# Nanobody design against a GST N-terminal domain-containing protein

Target, a GST N-terminal domain-containing protein from Gammaproteobacteria: MKLYFSKGACSLGVRILINELGLDVEYESVNLRSKTTEKGDNFLDINPKGAVPVLEITPEKRLTENVVILQYLADTHNAASLLPAVVKSLKEEQ

Starting nanobody, numbered sequentially along the chain: QVQLQESGGGLVQAGGSLRLSCAASGNISSIYSNGWYRQAPGKEREFVAAIYGEDYINYADSVKGRFTISRDNAKNTVYLQMNSLKPEDTAVYYCASGFETYWGQGTQVTVSS

Predicted structure:
Amino acid sequence: MKLYFSKGACSLGVRILINELGLDVEYESVNLRSKTTEKGDNFLDINPKGAVPVLEITPEKRLTENVVILQYLADTHNAASLLPAVVKSLKEEQ
Amino acid sequence: QVQLQESGGGLVQAGGSLRLSCAASGNISSIYSNGWYRQAPGKEREFVAAIYGEDYINYADSVKGRFTISRDNAKNTVYLQMNSLKPEDTAVYYCASGFETYWGQGTQVTVSS
């Protein structure tokens, strides 16, 4: 899996959950002004909305929105017990 | 605040089918995920199926090929079609909606051998 993120954008809750689950996730940063990734890719080809975070499960299966990504990771890793703490962190970040 | 009401549970013989419904209050404007979860006596609540965003669907391995989740946005209702039921599917089934997981009261499903 890969997570597209940007410094200063709200993604702490997703990263906390990834770390608590010990998931092997590749991180790729996005420059939101230029809409380019750190690897030089056009981010609008990845998410036409131009927003982060984006969780790429496969190149054909991408989830957007913090709350959707959090629920997906909790469901697929049997980690519903971690959601209250992650929810608290997300609300504090916002 | 969202209110959820599950229905459609009951007693069924192994191999049978049930369709669960989860009706939500009419003021849901920003629900990004809808899901079904179940809890058997003495066990932790477990994931069954969910729709993430517009159309990304995932199932627990134990129900793949037997259960189908669907959503009718016009009726504000989520369904779980359960086919080929097994005694191991016996549980209270809960629907959940949104990030903070609004829970219904649950509906009992009992599968007899």

All structures and binding effects here are computed, and it would take experiments to confirm them.

## The CDRs across the target's helix and strands

The starting nanobody is the first template, the design to beat. One candidate mutates it with Y56→K in CDR2, plus G98→R and F99→G in CDR3. Y56 lies against target I57, K61, L63 and Y72, G98 grazes target Q71, and F99 covers target V67, L70 and V87. The result is a large predicted loss, with no reliable binding geometry. Trading two aromatic rings for a charge and a gap may be responsible, but the mutations cannot be separated.

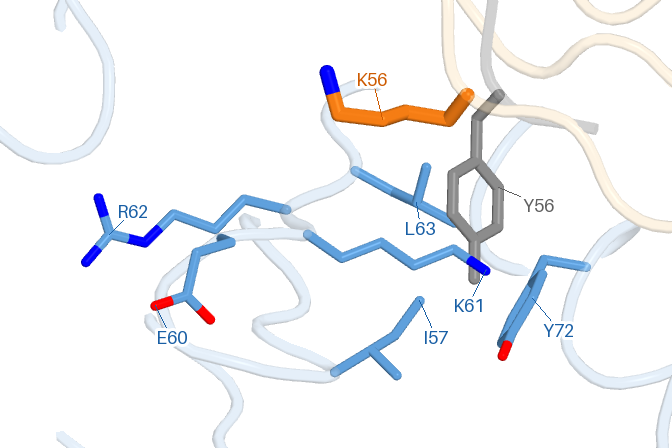
Binder Y56→K beside target I57, K61, L63 and Y72, with the old side chain gray, the new one orange and target residues blue. Dashes in these pictures mark polar contacts in a single prediction; only those that persist from model to model count as bonds in the text.

F99→W alone enlarges the ring that meets target V67, L70 and V87. Predicted binding is essentially unchanged, so F99 stays. The tryptophan keeps V67 and V87 but exchanges L70 for target K91, apparently an even trade.

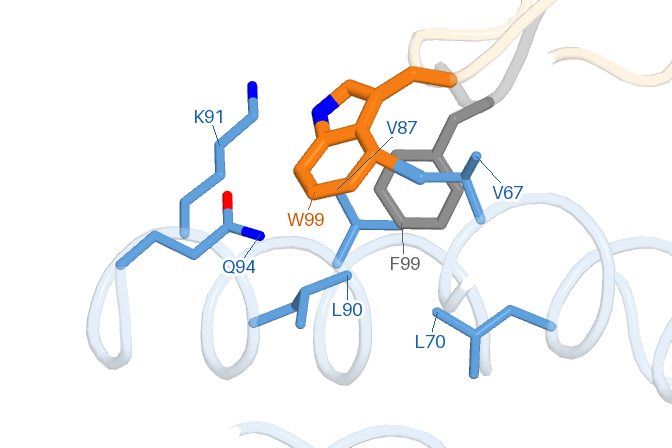
F99→W with target V67, L70, V87 and K91.

The next candidate combines S33→M in CDR1 with A50→G and Y52→R in CDR2. S33 rests on target Q71 and A50 skims target D75, while Y52 contacts target L63, Q71, Y72 and D75 and hydrogen-bonds to D75. Predicted binding is sharply reduced, and the complex becomes uncertain. Losing the well-connected tyrosine is a plausible cause, though the other mutations may contribute.

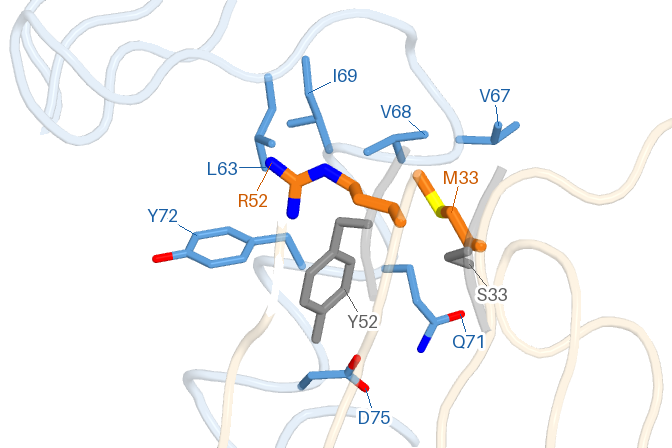
Y52→R and S33→M overlaid on the template's pose, near target L63, Q71, Y72 and D75.

Y32→L, Y56→L and F99→S remove an aromatic ring from each CDR. Y32 only brushes target V67 and V68, Y56 covers target I57, K61, L63 and Y72, and F99 covers target V67, L70 and V87. Together they are predicted to strengthen binding, and this becomes the template. L32 settles against target E65 and V68, and L56 keeps the tyrosine's partners except I57. S99 hydrogen-bonds to the backbone of V67 and, through its own backbone, to target Q71. Smaller side chains may let the loops seat better, but none can be credited individually.

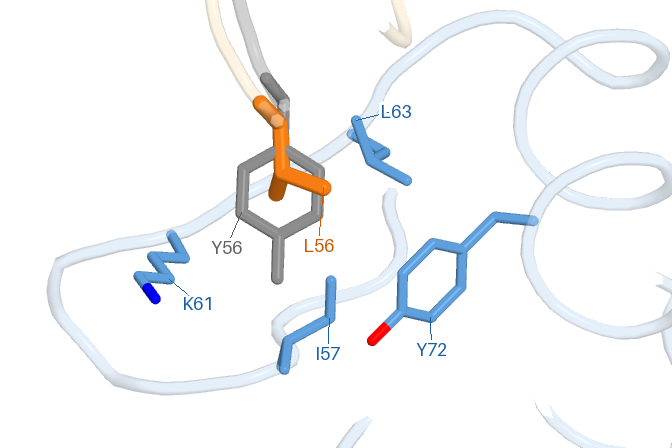
Y56→L with target I57, K61, L63 and Y72.

## CDR1, CDR2 and the surface around target Q71 and D75

S33→K lengthens a CDR1 side chain that now just reaches target Q71. The candidate is far less likely to bind, by the model, and has no dependable pose. Although the acidic target D75 is nearby, there is probably too little room for lysine.

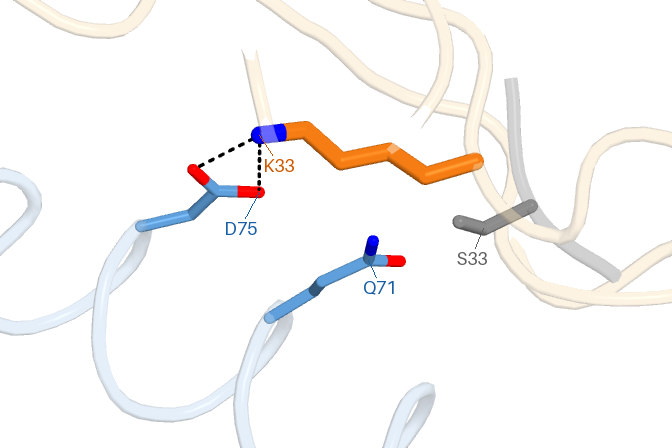
S33→K near target Q71 and D75.

Y52→W replaces the tyrosine that spans target L63, Q71 and Y72 and hydrogen-bonds to target D75. A large predicted loss follows, with no clear docking arrangement. Tryptophan is still aromatic, but it is wider and lacks the hydroxyl, so the site seems to need more than a ring.

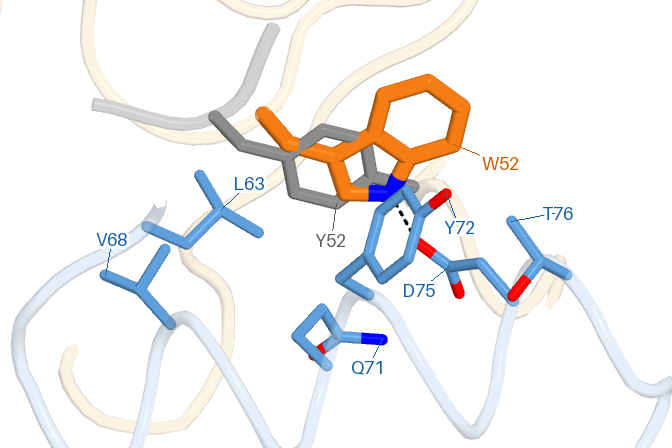
Y52→W among target L63, Q71, Y72 and D75.

G53→S, L56→G and E100→D come together. G53 is marginally in contact with target V68, and L56 lies on target K61, L63 and Y72. In CDR3, E100 touches target L83 and makes a backbone hydrogen bond to target Q71. Predicted binding is greatly reduced, and the model cannot place the nanobody convincingly. Stripping away the leucine's nonpolar surface is one possible cause among the three mutations.

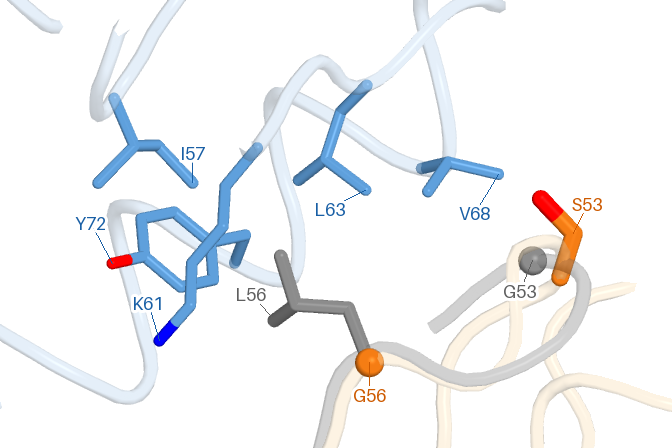
L56→G and G53→S overlaid on the template's pose, near target K61, L63, V68 and Y72.

N58→Q adds a methylene to a CDR2 residue that scarcely reaches target T76. Predicted binding is improved, and Q58 joins the template. The glutamine rests against both target Y72 and T76, so the extra length probably closes a gap while keeping the same amide chemistry.

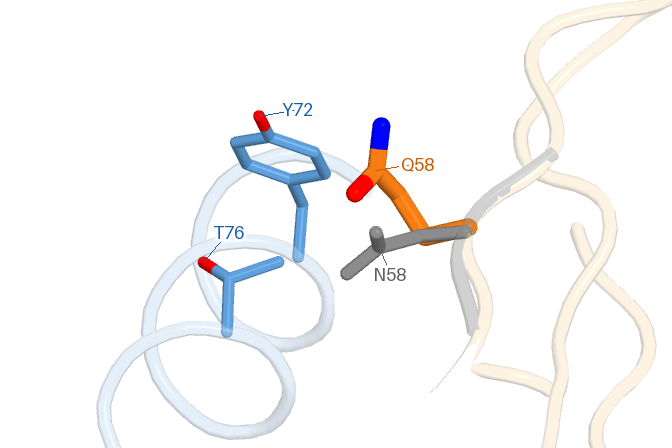
N58→Q with target Y72 and T76.

Y52→R, this time alone, swaps out the ring that meets target L63, Q71, Y72 and D75. It is predicted to weaken binding severely, leaving the pose unresolved. Arginine could in principle pair with D75, but a flexible, charged chain is presumably a poor substitute for the ring's broad contact.

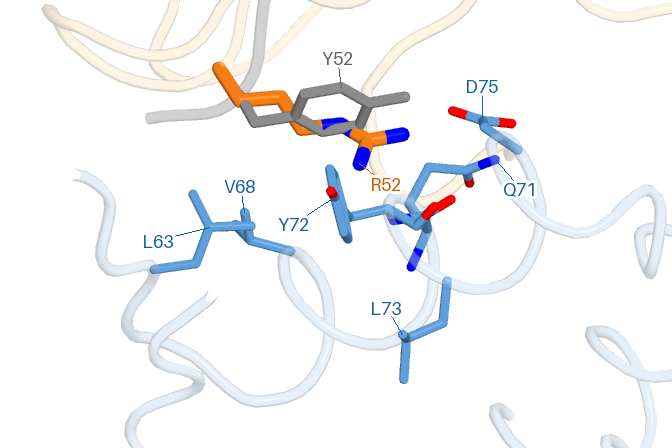
Y52→R overlaid on the template's pose, near target L63, Q71, Y72 and D75.

G53→R gives a long side chain to the CDR2 glycine that grazes target V68. This brings a large predicted loss and no trustworthy complex. The loop may need glycine's small size or backbone freedom, and the positive charge would also sit near target K61 and R62.

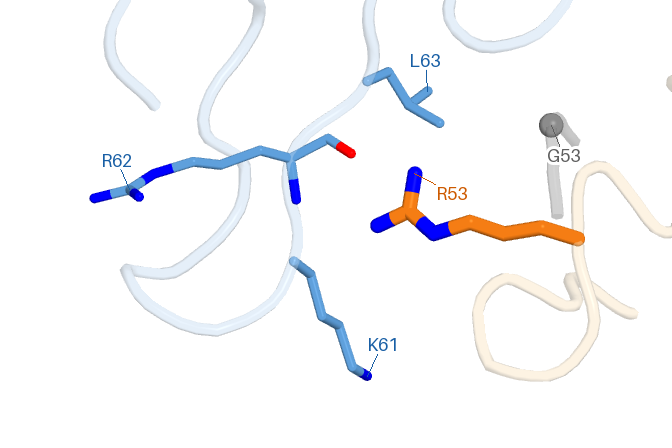
G53→R overlaid on the template's pose, near target K61, R62 and L63.

Another candidate pairs G53→A with G98→Y and S99→Y. G53 lightly touches target V68, while G98 and S99 both make only slight contact with target Q71 in this template. Predicted binding is reduced. Y98 does lean on Q71, but A53 merely skims target L63, Y99 hardly meets target V67, and binder E100 loses target L83. The two rings may displace CDR3, though the alanine could share the cost.

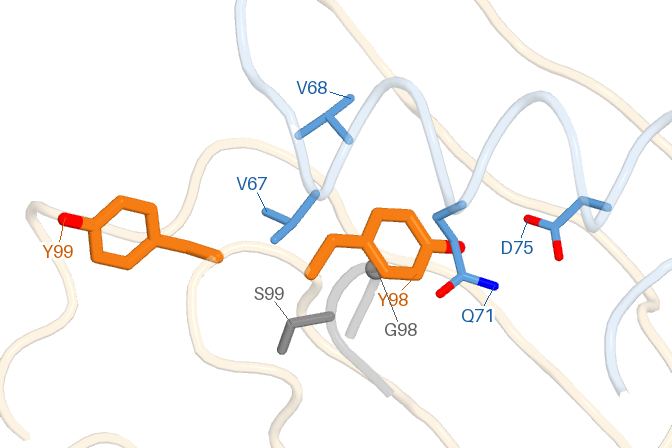
G98→Y and S99→Y with target V67, V68, Q71 and D75.

A50→K places a positive charge where the binder's alanine just touches target D75. By the model, the candidate is much less likely to bind, and its position on the target is uncertain. A salt bridge looks attractive, but binder Y37, F47 and Y52 already surround D75 and probably leave no space.

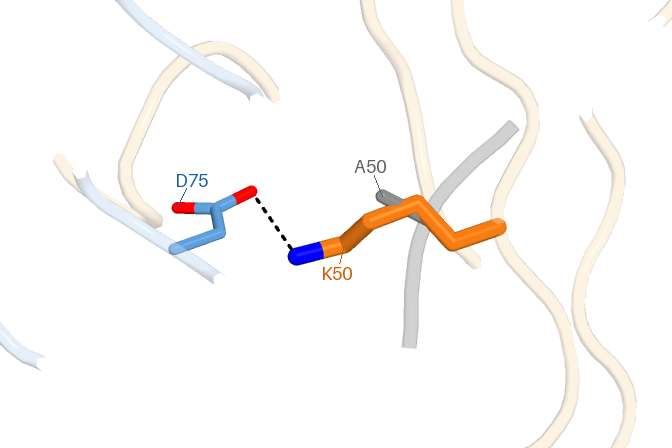
A50→K beside target D75.

A50→S adds only a hydroxyl to the same alanine at the edge of target D75. Predicted binding is again heavily reduced, with no settled pose. The contacts do not explain so large an effect, although this position may tolerate neither added bulk nor polarity.

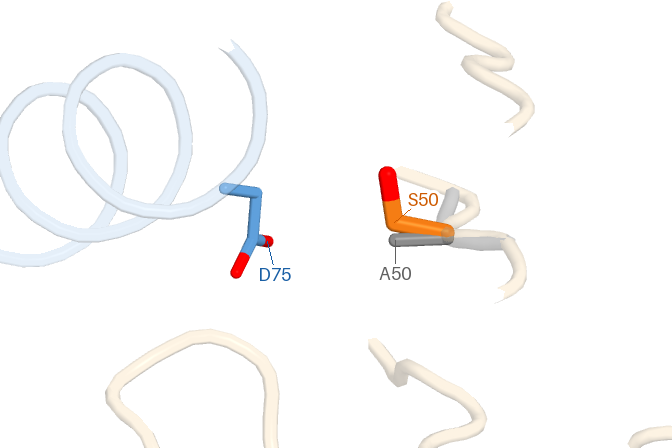
A50→S overlaid on the template's pose, beside target D75.

Y52→H puts a smaller, more polar ring in place of the tyrosine that engages target L63, Q71, Y72 and D75. The predicted loss is large. The nanobody adopts a different pose, with H52 against target V68 instead. Since tryptophan and arginine also fare poorly, tyrosine's particular shape and its hydrogen bond to D75 likely hold the original orientation.

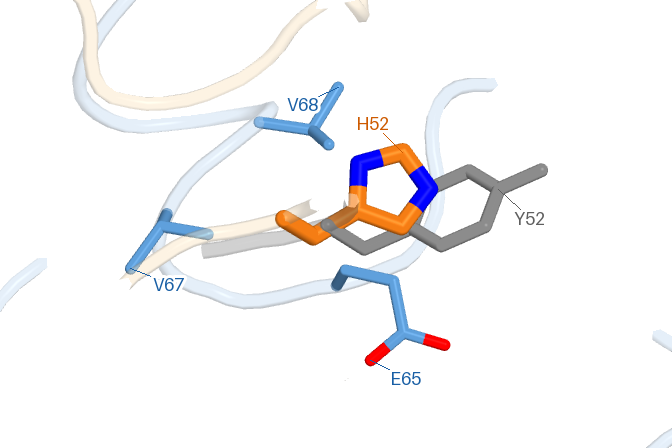
Y52→H near target E65, V67 and V68, with the template overlaid on the candidate's pose.

## CDR3 and the neighboring loops

E100→H changes a CDR3 glutamate that rests on target L83. It yields a predicted gain and is carried into the template. H100 keeps L83, adds contact with target Q71 and hydrogen-bonds to target D75, while the backbones of binder G98 and S99 gain hydrogen bonds to Q71. Replacing a negative charge near D75 with a hydrogen-bond donor probably draws the loop into a better fit.

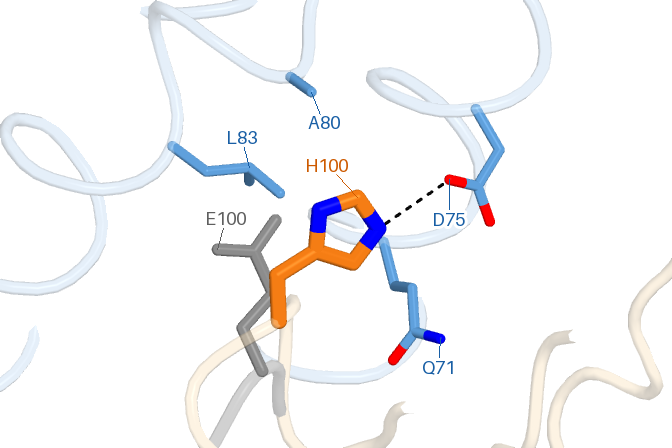
E100→H with target Q71, D75, A80 and L83.

L32→Y, S99→F and H100→E restore three starting residues. L32 contacts target E65 and V68, S99 hydrogen-bonds to target V67 and Q71, and H100 engages target Q71, D75 and L83. The combination is predicted to weaken binding substantially. Y32 meets V67, F99 covers target V67, L70, L83 and V87, and binder Y52 picks up V68. However, E100 has no lasting contact, and binder G98 loses its hydrogen bond to Q71. The added hydrophobic contact apparently cannot make up for the lost polar network.

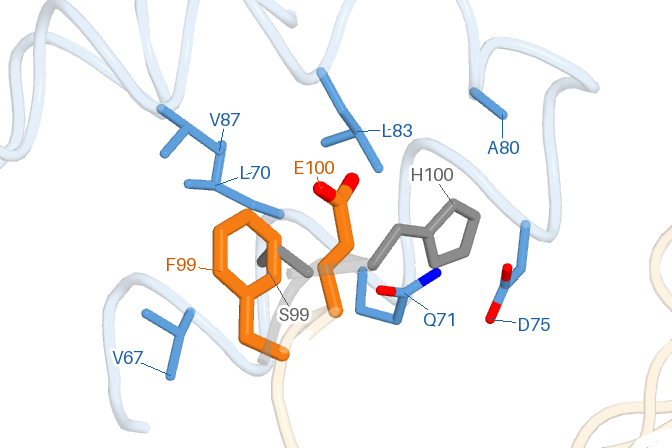
S99→F and H100→E with target V67, L70, Q71, D75, L83 and V87.

G35→M, Y52→R and L56→I are tried together. G35 in CDR1 grazes target Q71, Y52 spans target L63, Q71, Y72 and D75, and L56 lies on target K61, L63 and Y72. Predicted binding is drastically reduced, and no pose is convincing. Y52→R had this effect alone on an earlier template, so little can be concluded about the other two mutations.

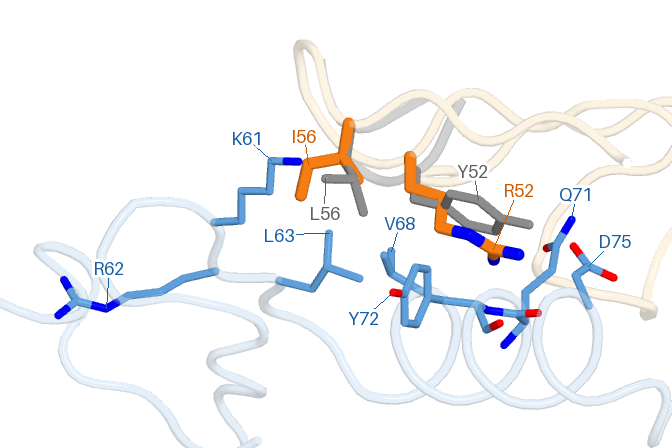
Y52→R and L56→I overlaid on the template's pose, near target K61, L63, Q71, Y72 and D75.

S33→I puts a branched, nonpolar side chain where the serine brushes target V68 and Q71. The outcome is a predicted loss, and the template stays. I33 touches both residues more fully, so the contacts alone do not explain it. As with lysine, the bulk may crowd a close-fitting spot.

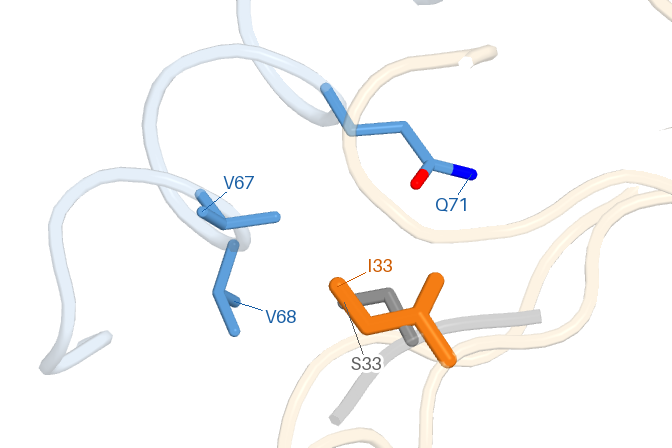
S33→I with target V67, V68 and Q71.

## What the target wants from a binder

The best design carries Y32→L, Y56→L, N58→Q, F99→S and E100→H. Its modelled interface is confident, and its predicted binding is greatly improved over the start.

Final sequence: QVQLQESGGGLVQAGGSLRLSCAASGNISSILSNGWYRQAPGKEREFVAAIYGEDLIQYADSVKGRFTISRDNAKNTVYLQMNSLKPEDTAVYYCASGSHTYWGQGTQVTVSS

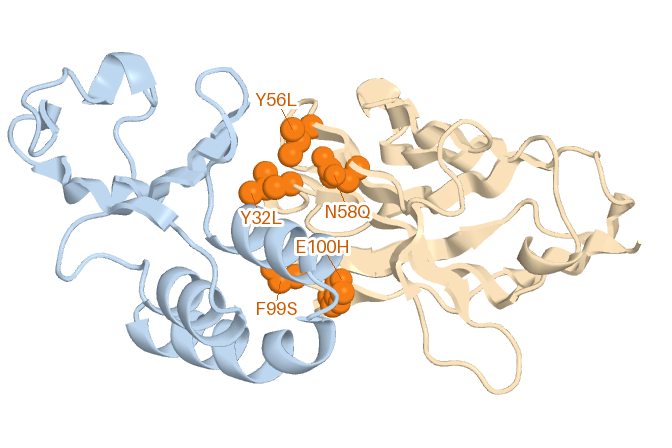
The final complex, with the target pale blue, the binder pale orange and side chains that differ from the start as orange spheres.

The predictions favor a binder organized around target Q71 and D75. Binder Y52 hydrogen-bonds to D75 while covering target L63, Q71 and Y72, and every replacement tried is unfavorable. The framework also takes part, although it is never mutated here: Y37 hydrogen-bonds to Q71 and D75, and F47 lies against D75.

In CDR3, the model prefers G98, a small polar S99 and a hydrogen-bonding H100, which together engage Q71, D75 and the backbone of target V67. At the edges, glutamine at binder position 58 reaches target Y72 and T76. Leucines at 32 and 56 fit against target V68 and L63 respectively, though their benefit is seen only in combination.

The predictions argue for keeping binder S33, A50 and G53 as they are. They disfavor an acidic residue at 100, and long, positively charged side chains at 33, 50, 52 or 53, even where D75 is close. Added bulk is no guarantee of a predicted gain, and the favored CDR3 trades hydrophobic coverage for well-placed hydrogen bonds.